Antibody variants against a MoaD/ThiS family protein

The binder covers a short helix and its neighbouring loops and strand on a MoaD/ThiS family protein from Pseudomonadota. This surface mixes acidic side chains, exposed backbone and small hydrophobic patches. All structures and outcomes here are computed rather than measured, so real binding may differ.

Target sequence: MSGTIELRAFMGLTDVFKERQWTNPTFFPLDQEVTGAELMAQLDIPMARVEVIFINRLAIAADDAVIQPGDRVALVPPGVPGPHRYLLGFKNRKD

Starting antibody Fv: VH: EVQLVESGGGLVQPGGSLRLSCAASGFTSSVYVYHWVRQAPGKGLEWVARINAYIGLIRYADSVKGRFTISADTSKNTAYLQMNSLRAEDTAVYYCARLEVRKGYSSDTLAYWGQGTLVTVSS VL: DIQMTQSPSSLSASVGDRVTITCRASQDISDGGVNYLAWYQQKPGKAPKLLIYWADSLESGVPSRFSGSGSGTDFTLTISSLQPEDFATYYCQQEYSTPVTFGQGTKVEIK

The two are predicted to dock like this:
């Protein structure tokens, strides 16, 4: 949708949405392109709580993300298991 | 060239009220996080209040809860501090600070400050 | 609340000296590999000026003689070669949680 993103929280981040009485997913106002850092600042969620942002099913490191109005966005905290962590360099396989 | 200009300071009696304004210009992001920080004469810095005007999230220092109200008008790029029931210990220079998000980073670090407005609470 | 304790409260130094100032948080102020600690310089009659954010990131326009280090609870601001314009009061600040808190300040004076 123009002027919003579809925003979803994973794991412990769902408590943030619950505290704000947001549905998960929720439609969040966004009328211009933002970086991952700008989005987290708008959301008042510390960058450290989000390791990966999925944008339209594509995983990207939160620091590298660029979000457009109309995107489907998922916020993923550190430590969620999956190949995205290895491929994006968040974790060495020896752990 | 980002700029923050505080106004509204002055002399007031205990129990009185003042409203401070912080006019912002030159900021390019749609991130609307403002802080008020005060400094009593000869003393250190004390955080007072914070607003995220994008989502309406507000926090206060315990010393001012119930007496001070922070607000913002994003269309005017202006934040406000309504100060009621003022006490002698509220005497300070009041600074406004606003977050400007650095490319690739998010920080609640106080990168931009106004020059401050003096509030004196005295009989 | 997180208390921030700076040491020393004041120091005297000469131009060219290496100066270190420490800041200790009453609890860990790190999360996700980020240390939520900033350093500010303040001169008399002026607003504070940001020097360092996230413990070790130098703010744009700040001379490279300023550096920050540390993690968790213990942090250091270093001025590698003190210049005449560096005589000021320095504050650390945590932004890990509200209330946002500052150290008491460290006054750096000419010897």
């Amino acid at each position: 949708m123009s002027g919003t993103i579809e925003l979803r929280a994973f794991m412990g981040l769902t408590d943030v949405f619950k505290e704000r009485q947001w549905t998960n997913p929720t439609f969040f106002p966004l009328d211009q392109e933002v970086t991952g850092a700008e989005l987290m600042a708008q959301l008042d969620i510390p960058m450290a709580r989000v390791e990966v942002i999925f944008i339209n099913r594509l995983a990207i490191a939160a620091d590298d993300a660029v979000i457009q109005p109309g995107d489907r966005v998922a916020l993923v905290p550190p430590g969620v298991p999956g190949p995205h962590r290895y491929l994006l360099g968040f974790k060495n396989r020896k752990d | 060239e980002v700029q923050l200009v505080e106004s509204g300071g002055g002399l007031v009696q205990p129990g009185g009220s003042l409203r401070l304004s912080c006019a912002a210009s030159g900021f390019t992001s749609s991130v609307y996080v403002y802080h008020w920080v005060r400094q009593a004469p000869g003393k250190g810095l004390e955080w007072v209040a914070r607003i995220n005007a994008y989502i309406g999230l507000i926090r206060y220092a315990d010393s001012v809860k119930g007496r001070f109200t922070i607000s913002a008008d994003t269309s005017k790029n202006t934040a406000y501090l309504q100060m009621n029931s003022l006490r002698a210990e509220d005497t300070a220079v009041y600074y406004c600070a606003r977050l400007e998000v650095r490319k690739g980073y998010s920080s609640d670090t106080l990168a931009y400050w106004g020059q401050g407005t003096l509030v004196t609470v005295s009989s | 609340d997180i208390q921030m304790t700076q040491s020393p409260s004041s120091l005297s130094a000469s131009v060219g000296d290496r100066v270190t100032i420490t800041c200790r948080a009453s609890q860990d102020i790190s999360d996700g590999g980020v240390n939520y600690l900033a350093w500010y310089q303040q001169k008399p009659g002026k607003a504070p000026k940001l020097l360092i954010y996230w413990a070790d990131s130098l703010e744009s326009g700040v001379p490279s003689r300023f550096s920050g280090s540390g993690s968790g609870t213990d942090f250091t601001l270093t001025i590698s070669s003190l210049q005449p314009e560096d005589f000021a009061t320095y504050y650390c600040q945590q932004e890990y949680s509200t209330p946002v808190t500052f150290g008491q300040g460290t006054k750096v004076e000419i010897k």

Binder residues are marked VH or VL, unmarked residues belong to the target, and numbering is sequential along each chain. Each variant is built on and compared with the incumbent, the best design so far.

Q: Should VH Ser30→Pro, Arg50→Lys, Asn52→Leu and Ser106→Phe together be considered a gain-of-binding variant?

A: No, it is predicted to lose much of its binding. Originally, VH Ser30 hydrogen-bonds to Gln32 and Gln42, VH Arg50 and Asn52 hold the target's Asp44, and VH Ser106 grazes the helix. The variant has no reliable pose, and no single swap can be blamed.

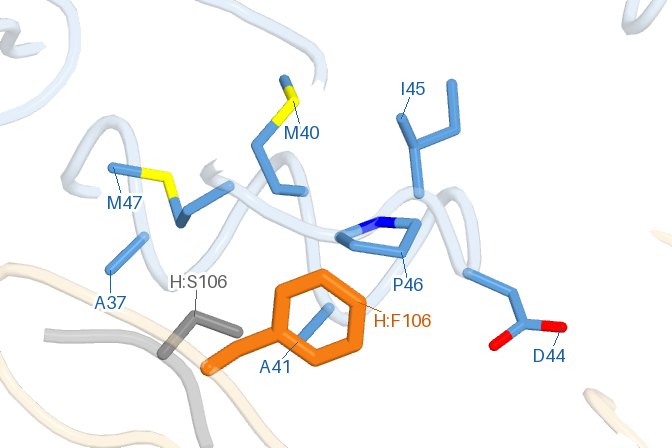
VH Ser106→Phe near Ala37, Ala41 and Met47, with the old side chain gray, the new one orange and the target blue. Dashes in these pictures mark polar contacts in a single prediction; the text follows the consensus of the predictions, so the two can differ.

Q: Is binding better after VH Arg50→Lys, Asn52→Leu and Gly104→Glu with VL Tyr36→Asn, or not?

A: It is predicted to be far worse. VH Gly104 and VL Tyr36 only skim the target, whereas VH Arg50 forms a salt bridge with Asp44 and VH Asn52 hydrogen-bonds there. Disturbing that polar cluster is a plausible cause, though the new contacts are uncertain.

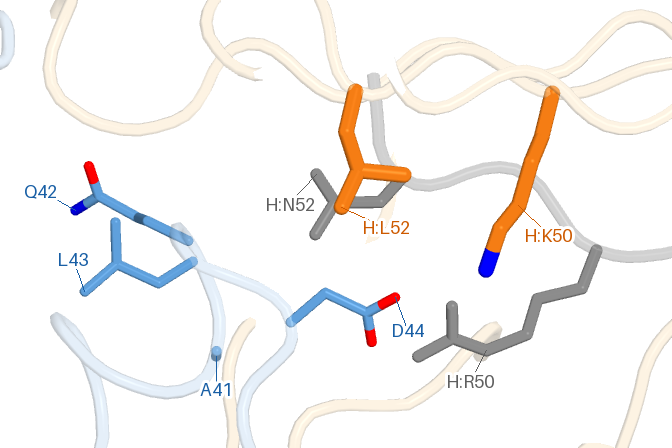
VH Asn52→Leu and Arg50→Lys beside target Ala41, Gln42 and Asp44.

Q: If we introduce VH Gly104→Pro, should we expect the binder to improve?

A: No, expect a steep decline. The glycine scarcely reaches Ala37 and Asp63, so its contacts do not explain why the variant docks unconvincingly. Proline's rigid ring may distort CDR-H3.

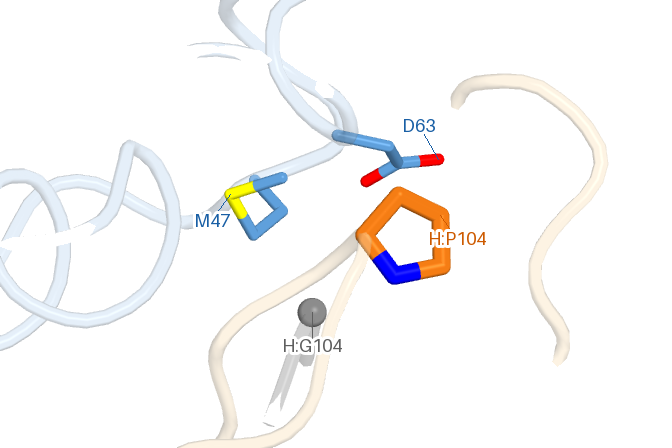
VH Gly104→Pro, overlaid on the earlier pose, near Met47 and Asp63.

Q: Does VH Asn52→Ser count as a gain-of-binding variant?

A: No, a large loss is predicted. The asparagine hydrogen-bonds to Asp44 and to the backbone of Ala41 and Gln42. Serine is polar too, but probably too short to span these partners, and no dependable pose emerges.

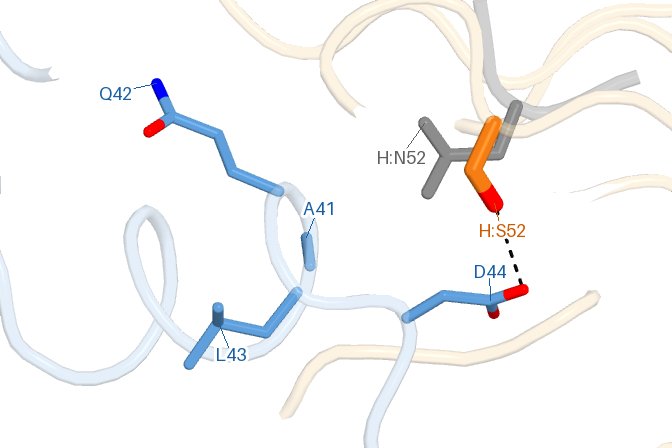
VH Asn52→Ser beside Ala41, Gln42 and Asp44.

Q: Is binding better after VH Tyr54→Glu, Leu99→Trp and Ser106→Ile with VL Tyr36→Asn?

A: No, it is modelled as far worse, with no clear placement. VH Tyr54 lies against Phe28 and Gln42 and hydrogen-bonds to the Pro29 backbone, while the other positions make only glancing contact. Losing the aromatic ring could matter, as could crowding near Ala41.

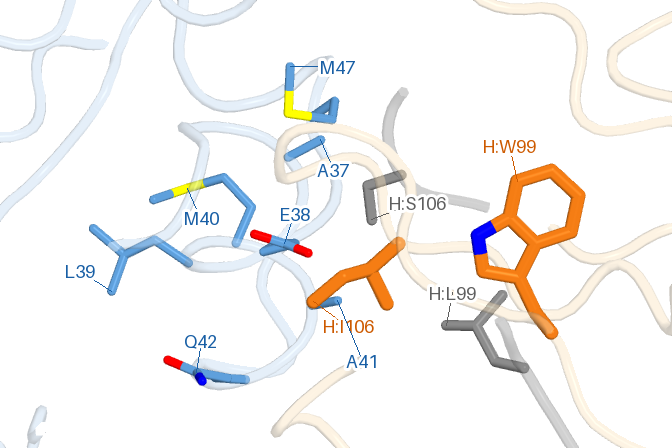
VH Ser106→Ile and Leu99→Trp, overlaid on the earlier pose, near target Ala37, Ala41 and Met47.

Q: Should we expect VH Val101→Leu to improve the binder?

A: No, expect a large decline. The valine rests against Ala37 and Glu38 on the helix. With leucine the binder cannot be placed confidently, suggesting little room for a longer side chain.

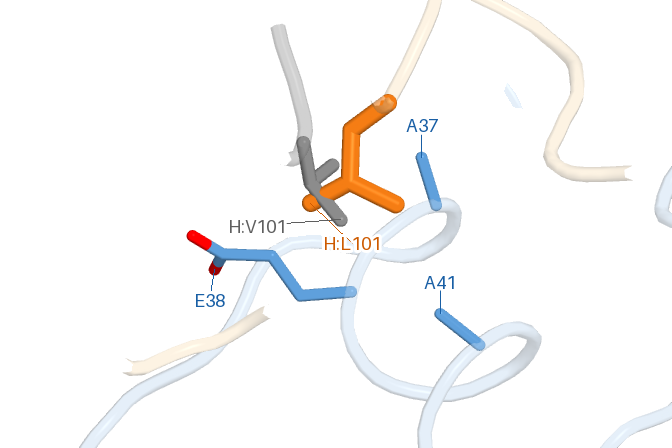
VH Val101→Leu beside Ala37, Glu38 and Ala41.

Q: Should VH Asn52→Leu alone be considered a gain?

A: No, predicted binding falls sharply and the pose becomes uncertain. Leucine is about asparagine's size, but its side chain cannot hydrogen-bond to Ala41, Gln42 or Asp44. Taken with the serine result, this suggests that both reach and polarity matter.

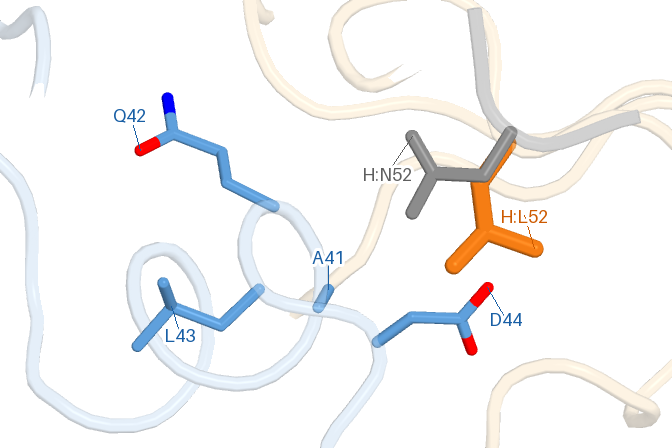
VH Asn52→Leu, overlaid on the earlier pose, beside Ala41, Gln42 and Asp44.

Q: Is binding better after VH Tyr54→Arg, or not?

A: It is computed to be far worse, without a trustworthy pose. Arginine can donate hydrogen bonds, but its flexible, charged chain is probably a poor substitute for a ring lying against Phe28.

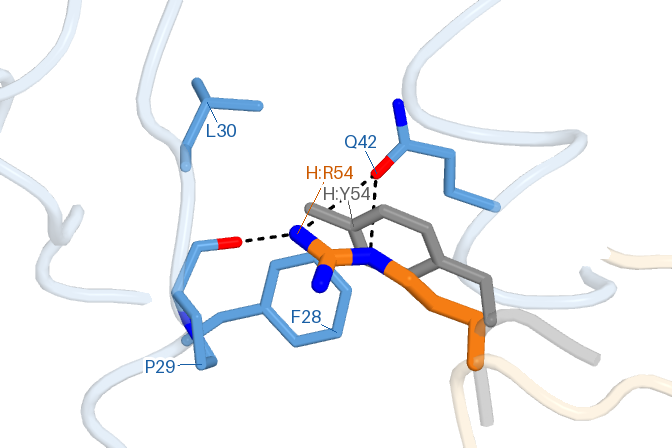
VH Tyr54→Arg beside Phe28, Pro29 and Gln42.

Q: If we introduce VH Tyr54→Trp, should we expect improvement?

A: No, expect a large decline. Tryptophan keeps the tyrosine's contacts and adds packing against Pro29, while VL Val34 gains contact with Ala48. However, VH Ser30 loses its hydrogen bond to Gln32 and its backbone hydrogen bond to Gln42, and VH Val31 leaves Glu38. The larger ring may fit locally at the expense of CDR-H1.

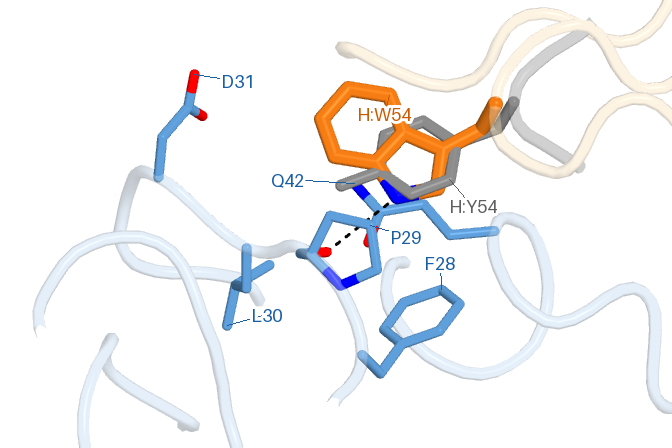
VH Tyr54→Trp beside Phe28, Pro29 and Gln42.

Q: Do VH Arg50→His, Asn52→Lys, Tyr54→Ser and Val101→Ile make a gain-of-binding variant?

A: No, a heavy loss is predicted. The swaps alter the residues that bond to Asp44, cover Phe28 and sit against Ala37 and Glu38. The variant finds no convincing pose, and any of them could contribute.

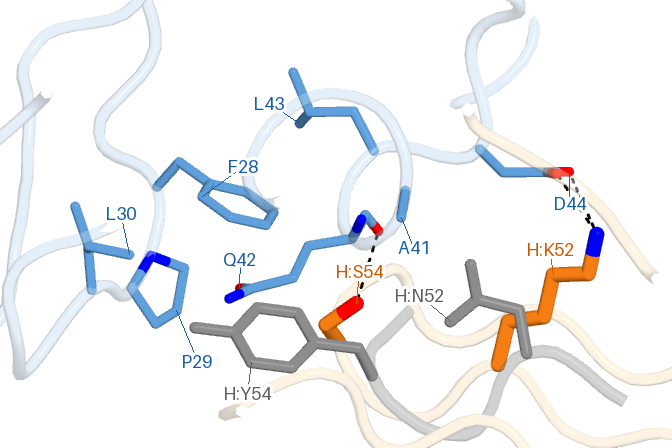
VH Tyr54→Ser and Asn52→Lys near target Phe28, Gln42 and Asp44.

Q: Is binding better after VH Arg50→His, Ile55→Val and Leu57→Ile with VL Gly32→Asp?

A: No, the prediction is far worse, with the pose unresolved. In the incumbent, VH Ile55 meets Phe28, VH Leu57 leans on Asp44 and VL Gly32 brushes Ala48. Histidine, shorter and mostly neutral, is unlikely to keep arginine's salt bridge to Asp44, though its effect is not isolated.

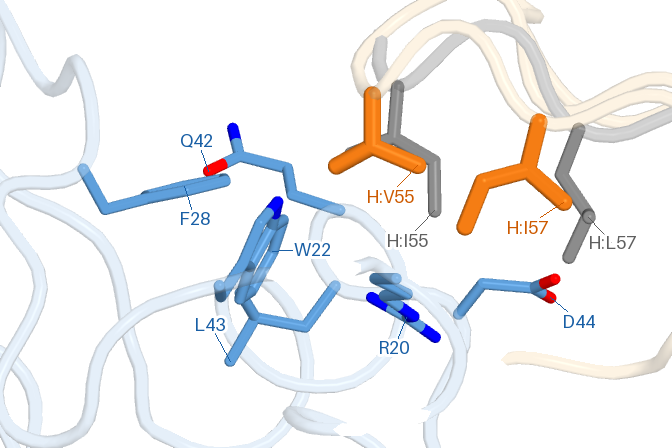
VH Ile55→Val and Leu57→Ile near target Phe28 and Asp44.

Q: If we introduce VH Ser107→Thr, should we expect improvement?

A: Yes, improvement is expected, and this variant becomes the incumbent. Neither residue holds a steady target contact in this comparison, and VH Ser30 loses its bond to Gln32, so the contacts do not explain the gain. Threonine's branched side chain might steady CDR-H3.

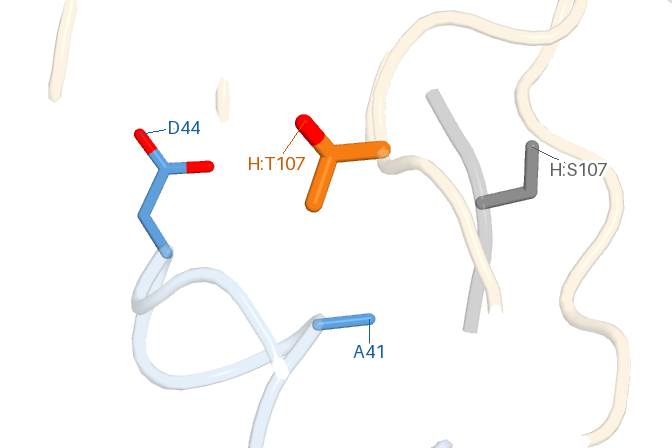
VH Ser107→Thr near Ala41 and Asp44.

Q: Should VH Gly104→Asp and Asp108→Gln with VL Gly32→Val and Val100→Ser be considered a gain?

A: Yes, it gains predicted binding, and all four swaps join VH Thr107 in the incumbent. Where VL Gly32 only brushes Ala48, valine packs against Pro78, and neighbouring VL Asp31 gains a salt bridge with Arg49. The other new residues make no lasting target contact. A hydrophobic foothold for CDR-L1 is a plausible explanation, but the credit belongs to the set.

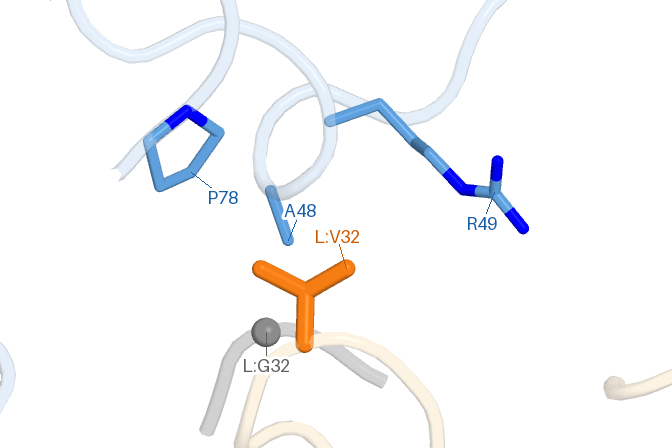
VL Gly32→Val near Ala48, Arg49 and Pro78, with the old binder overlaid on the new pose.

Q: Is binding better after VH Val31→Ala and Val33→His with VL Val32→Ile and Val34→Phe, or not?

A: It is predicted to be worse. The larger VL residues keep their contacts with Pro78 and Ala48, VH His33 bonds to the Ala41 backbone, and VH Val101 gains packing on Ala41. But VH Ala31 gives up valine's contact with Glu38 and Ala41, VH Ser30 loses a bond to Gln42, and VH Leu57 leaves Asp44. These losses apparently outweigh the additions.

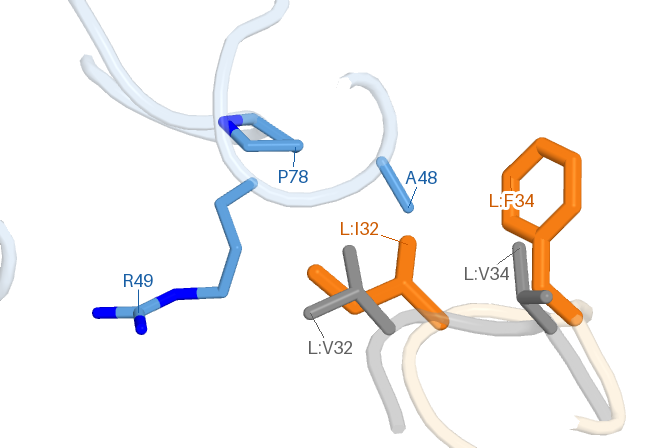
VL Val32→Ile and Val34→Phe near target Ala48, Arg49 and Pro78.

Q: Should we expect improvement from VH Ser29→Arg, Tyr54→Phe and Arg102→Tyr with VL Val32→Ala?

A: No, expect a steep decline. VH Arg29 gains a salt bridge with Glu38, and CDR-H3 adds contacts with Thr35 and Ala41. Yet VH Phe54, lacking the hydroxyl, loses Pro29 while staying against Phe28 and Gln42. VH Asn52 loses its bonds to Ala41 and Asp44, and VL Ala32 meets Ala48 instead of Pro78. A loosened CDR-H2 may be the main cost.

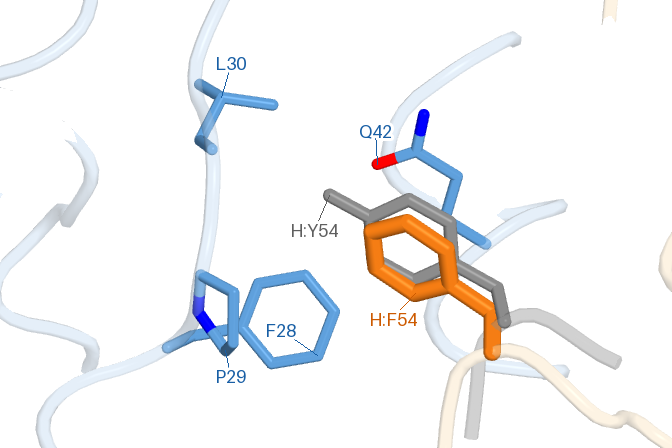
VH Tyr54→Phe beside Phe28, Pro29 and Gln42.

Q: Do VH Leu57→Lys, Leu99→Tyr and Lys103→His with VL Asp31→Asn count as a gain?

A: No, modelled binding drops greatly. The swaps put a charge where VH Leu57 leans on Asp44, neutralize the partner of Arg49, and alter CDR-H3 residues that only graze the target. With no reliable pose, the cause stays open.

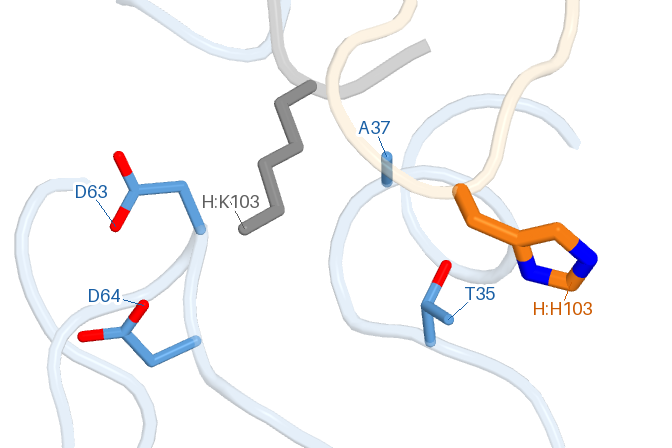
VH Lys103→His, overlaid on the earlier pose, near Thr35, Ala37 and Asp63.

Q: Is binding better after VL Asp31→Gln, or not?

A: Not better; it is predicted to be about unchanged, and the incumbent stays. Glutamine gives up the salt bridge but still lies against Arg49, suggesting that the charge pairing is dispensable.

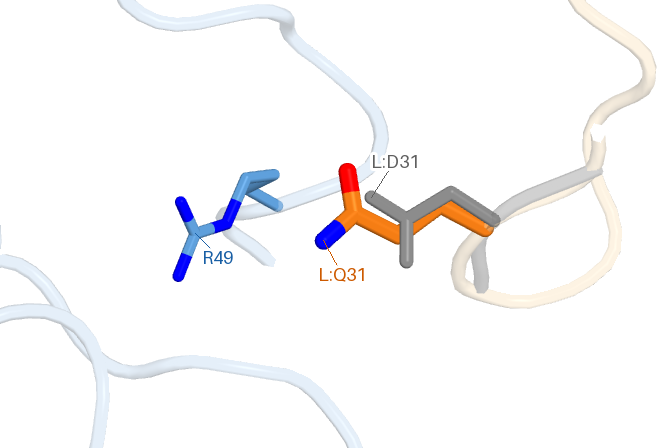
VL Asp31→Gln beside Arg49.

The best design overall carries VH Gly104→Asp, Ser107→Thr and Asp108→Gln with VL Gly32→Val and Val100→Ser. It is predicted to bind far better than the starting design, with moderate confidence in its interface.

Final sequence: VH: EVQLVESGGGLVQPGGSLRLSCAASGFTSSVYVYHWVRQAPGKGLEWVARINAYIGLIRYADSVKGRFTISADTSKNTAYLQMNSLRAEDTAVYYCARLEVRKDYSTQTLAYWGQGTLVTVSS VL: DIQMTQSPSSLSASVGDRVTITCRASQDISDVGVNYLAWYQQKPGKAPKLLIYWADSLESGVPSRFSGSGSGTDFTLTISSLQPEDFATYYCQQEYSTPSTFGQGTKVEIK

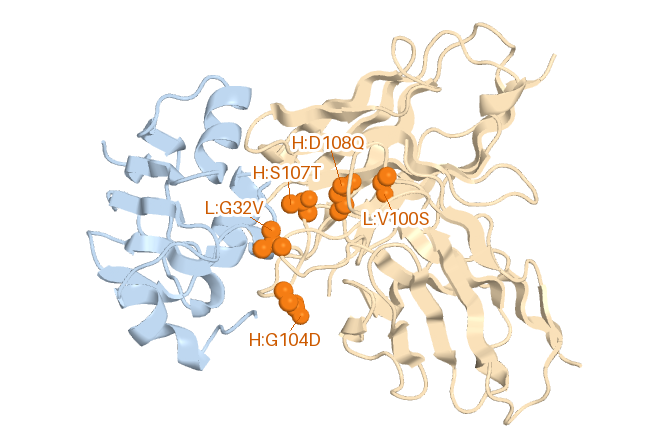
The final complex, with the target pale blue, the binder pale orange and the changed side chains as orange spheres.

The predictions favor keeping the CDR-H2 core: VH Arg50 for its charge at Asp44, VH Asn52 for an amide that reaches Ala41, Gln42 and Asp44, and VH Tyr54 for a ring against Phe28 and a hydrogen bond to Pro29. Hydrophobic VH Ile55 and Leu57 flank these residues. Along the helix, the favored side chains are compact: polar VH Ser30 at Gln42, with VH Val31 and Val101 providing the packing.

At the edges, the favored design sets VH Tyr105 against Ala41, VH Thr107 now against Asp44 and Pro46, VL Val32 against Pro78 and VL Val34 against Ala48. Either aspartate or glutamine suits VL position 31, opposite Arg49. The predictions argue against replacing VH Asn52 or Tyr54, lengthening VH Val101, putting proline at VH position 104, or adding contacts at the cost of the hydrogen bonds around the helix.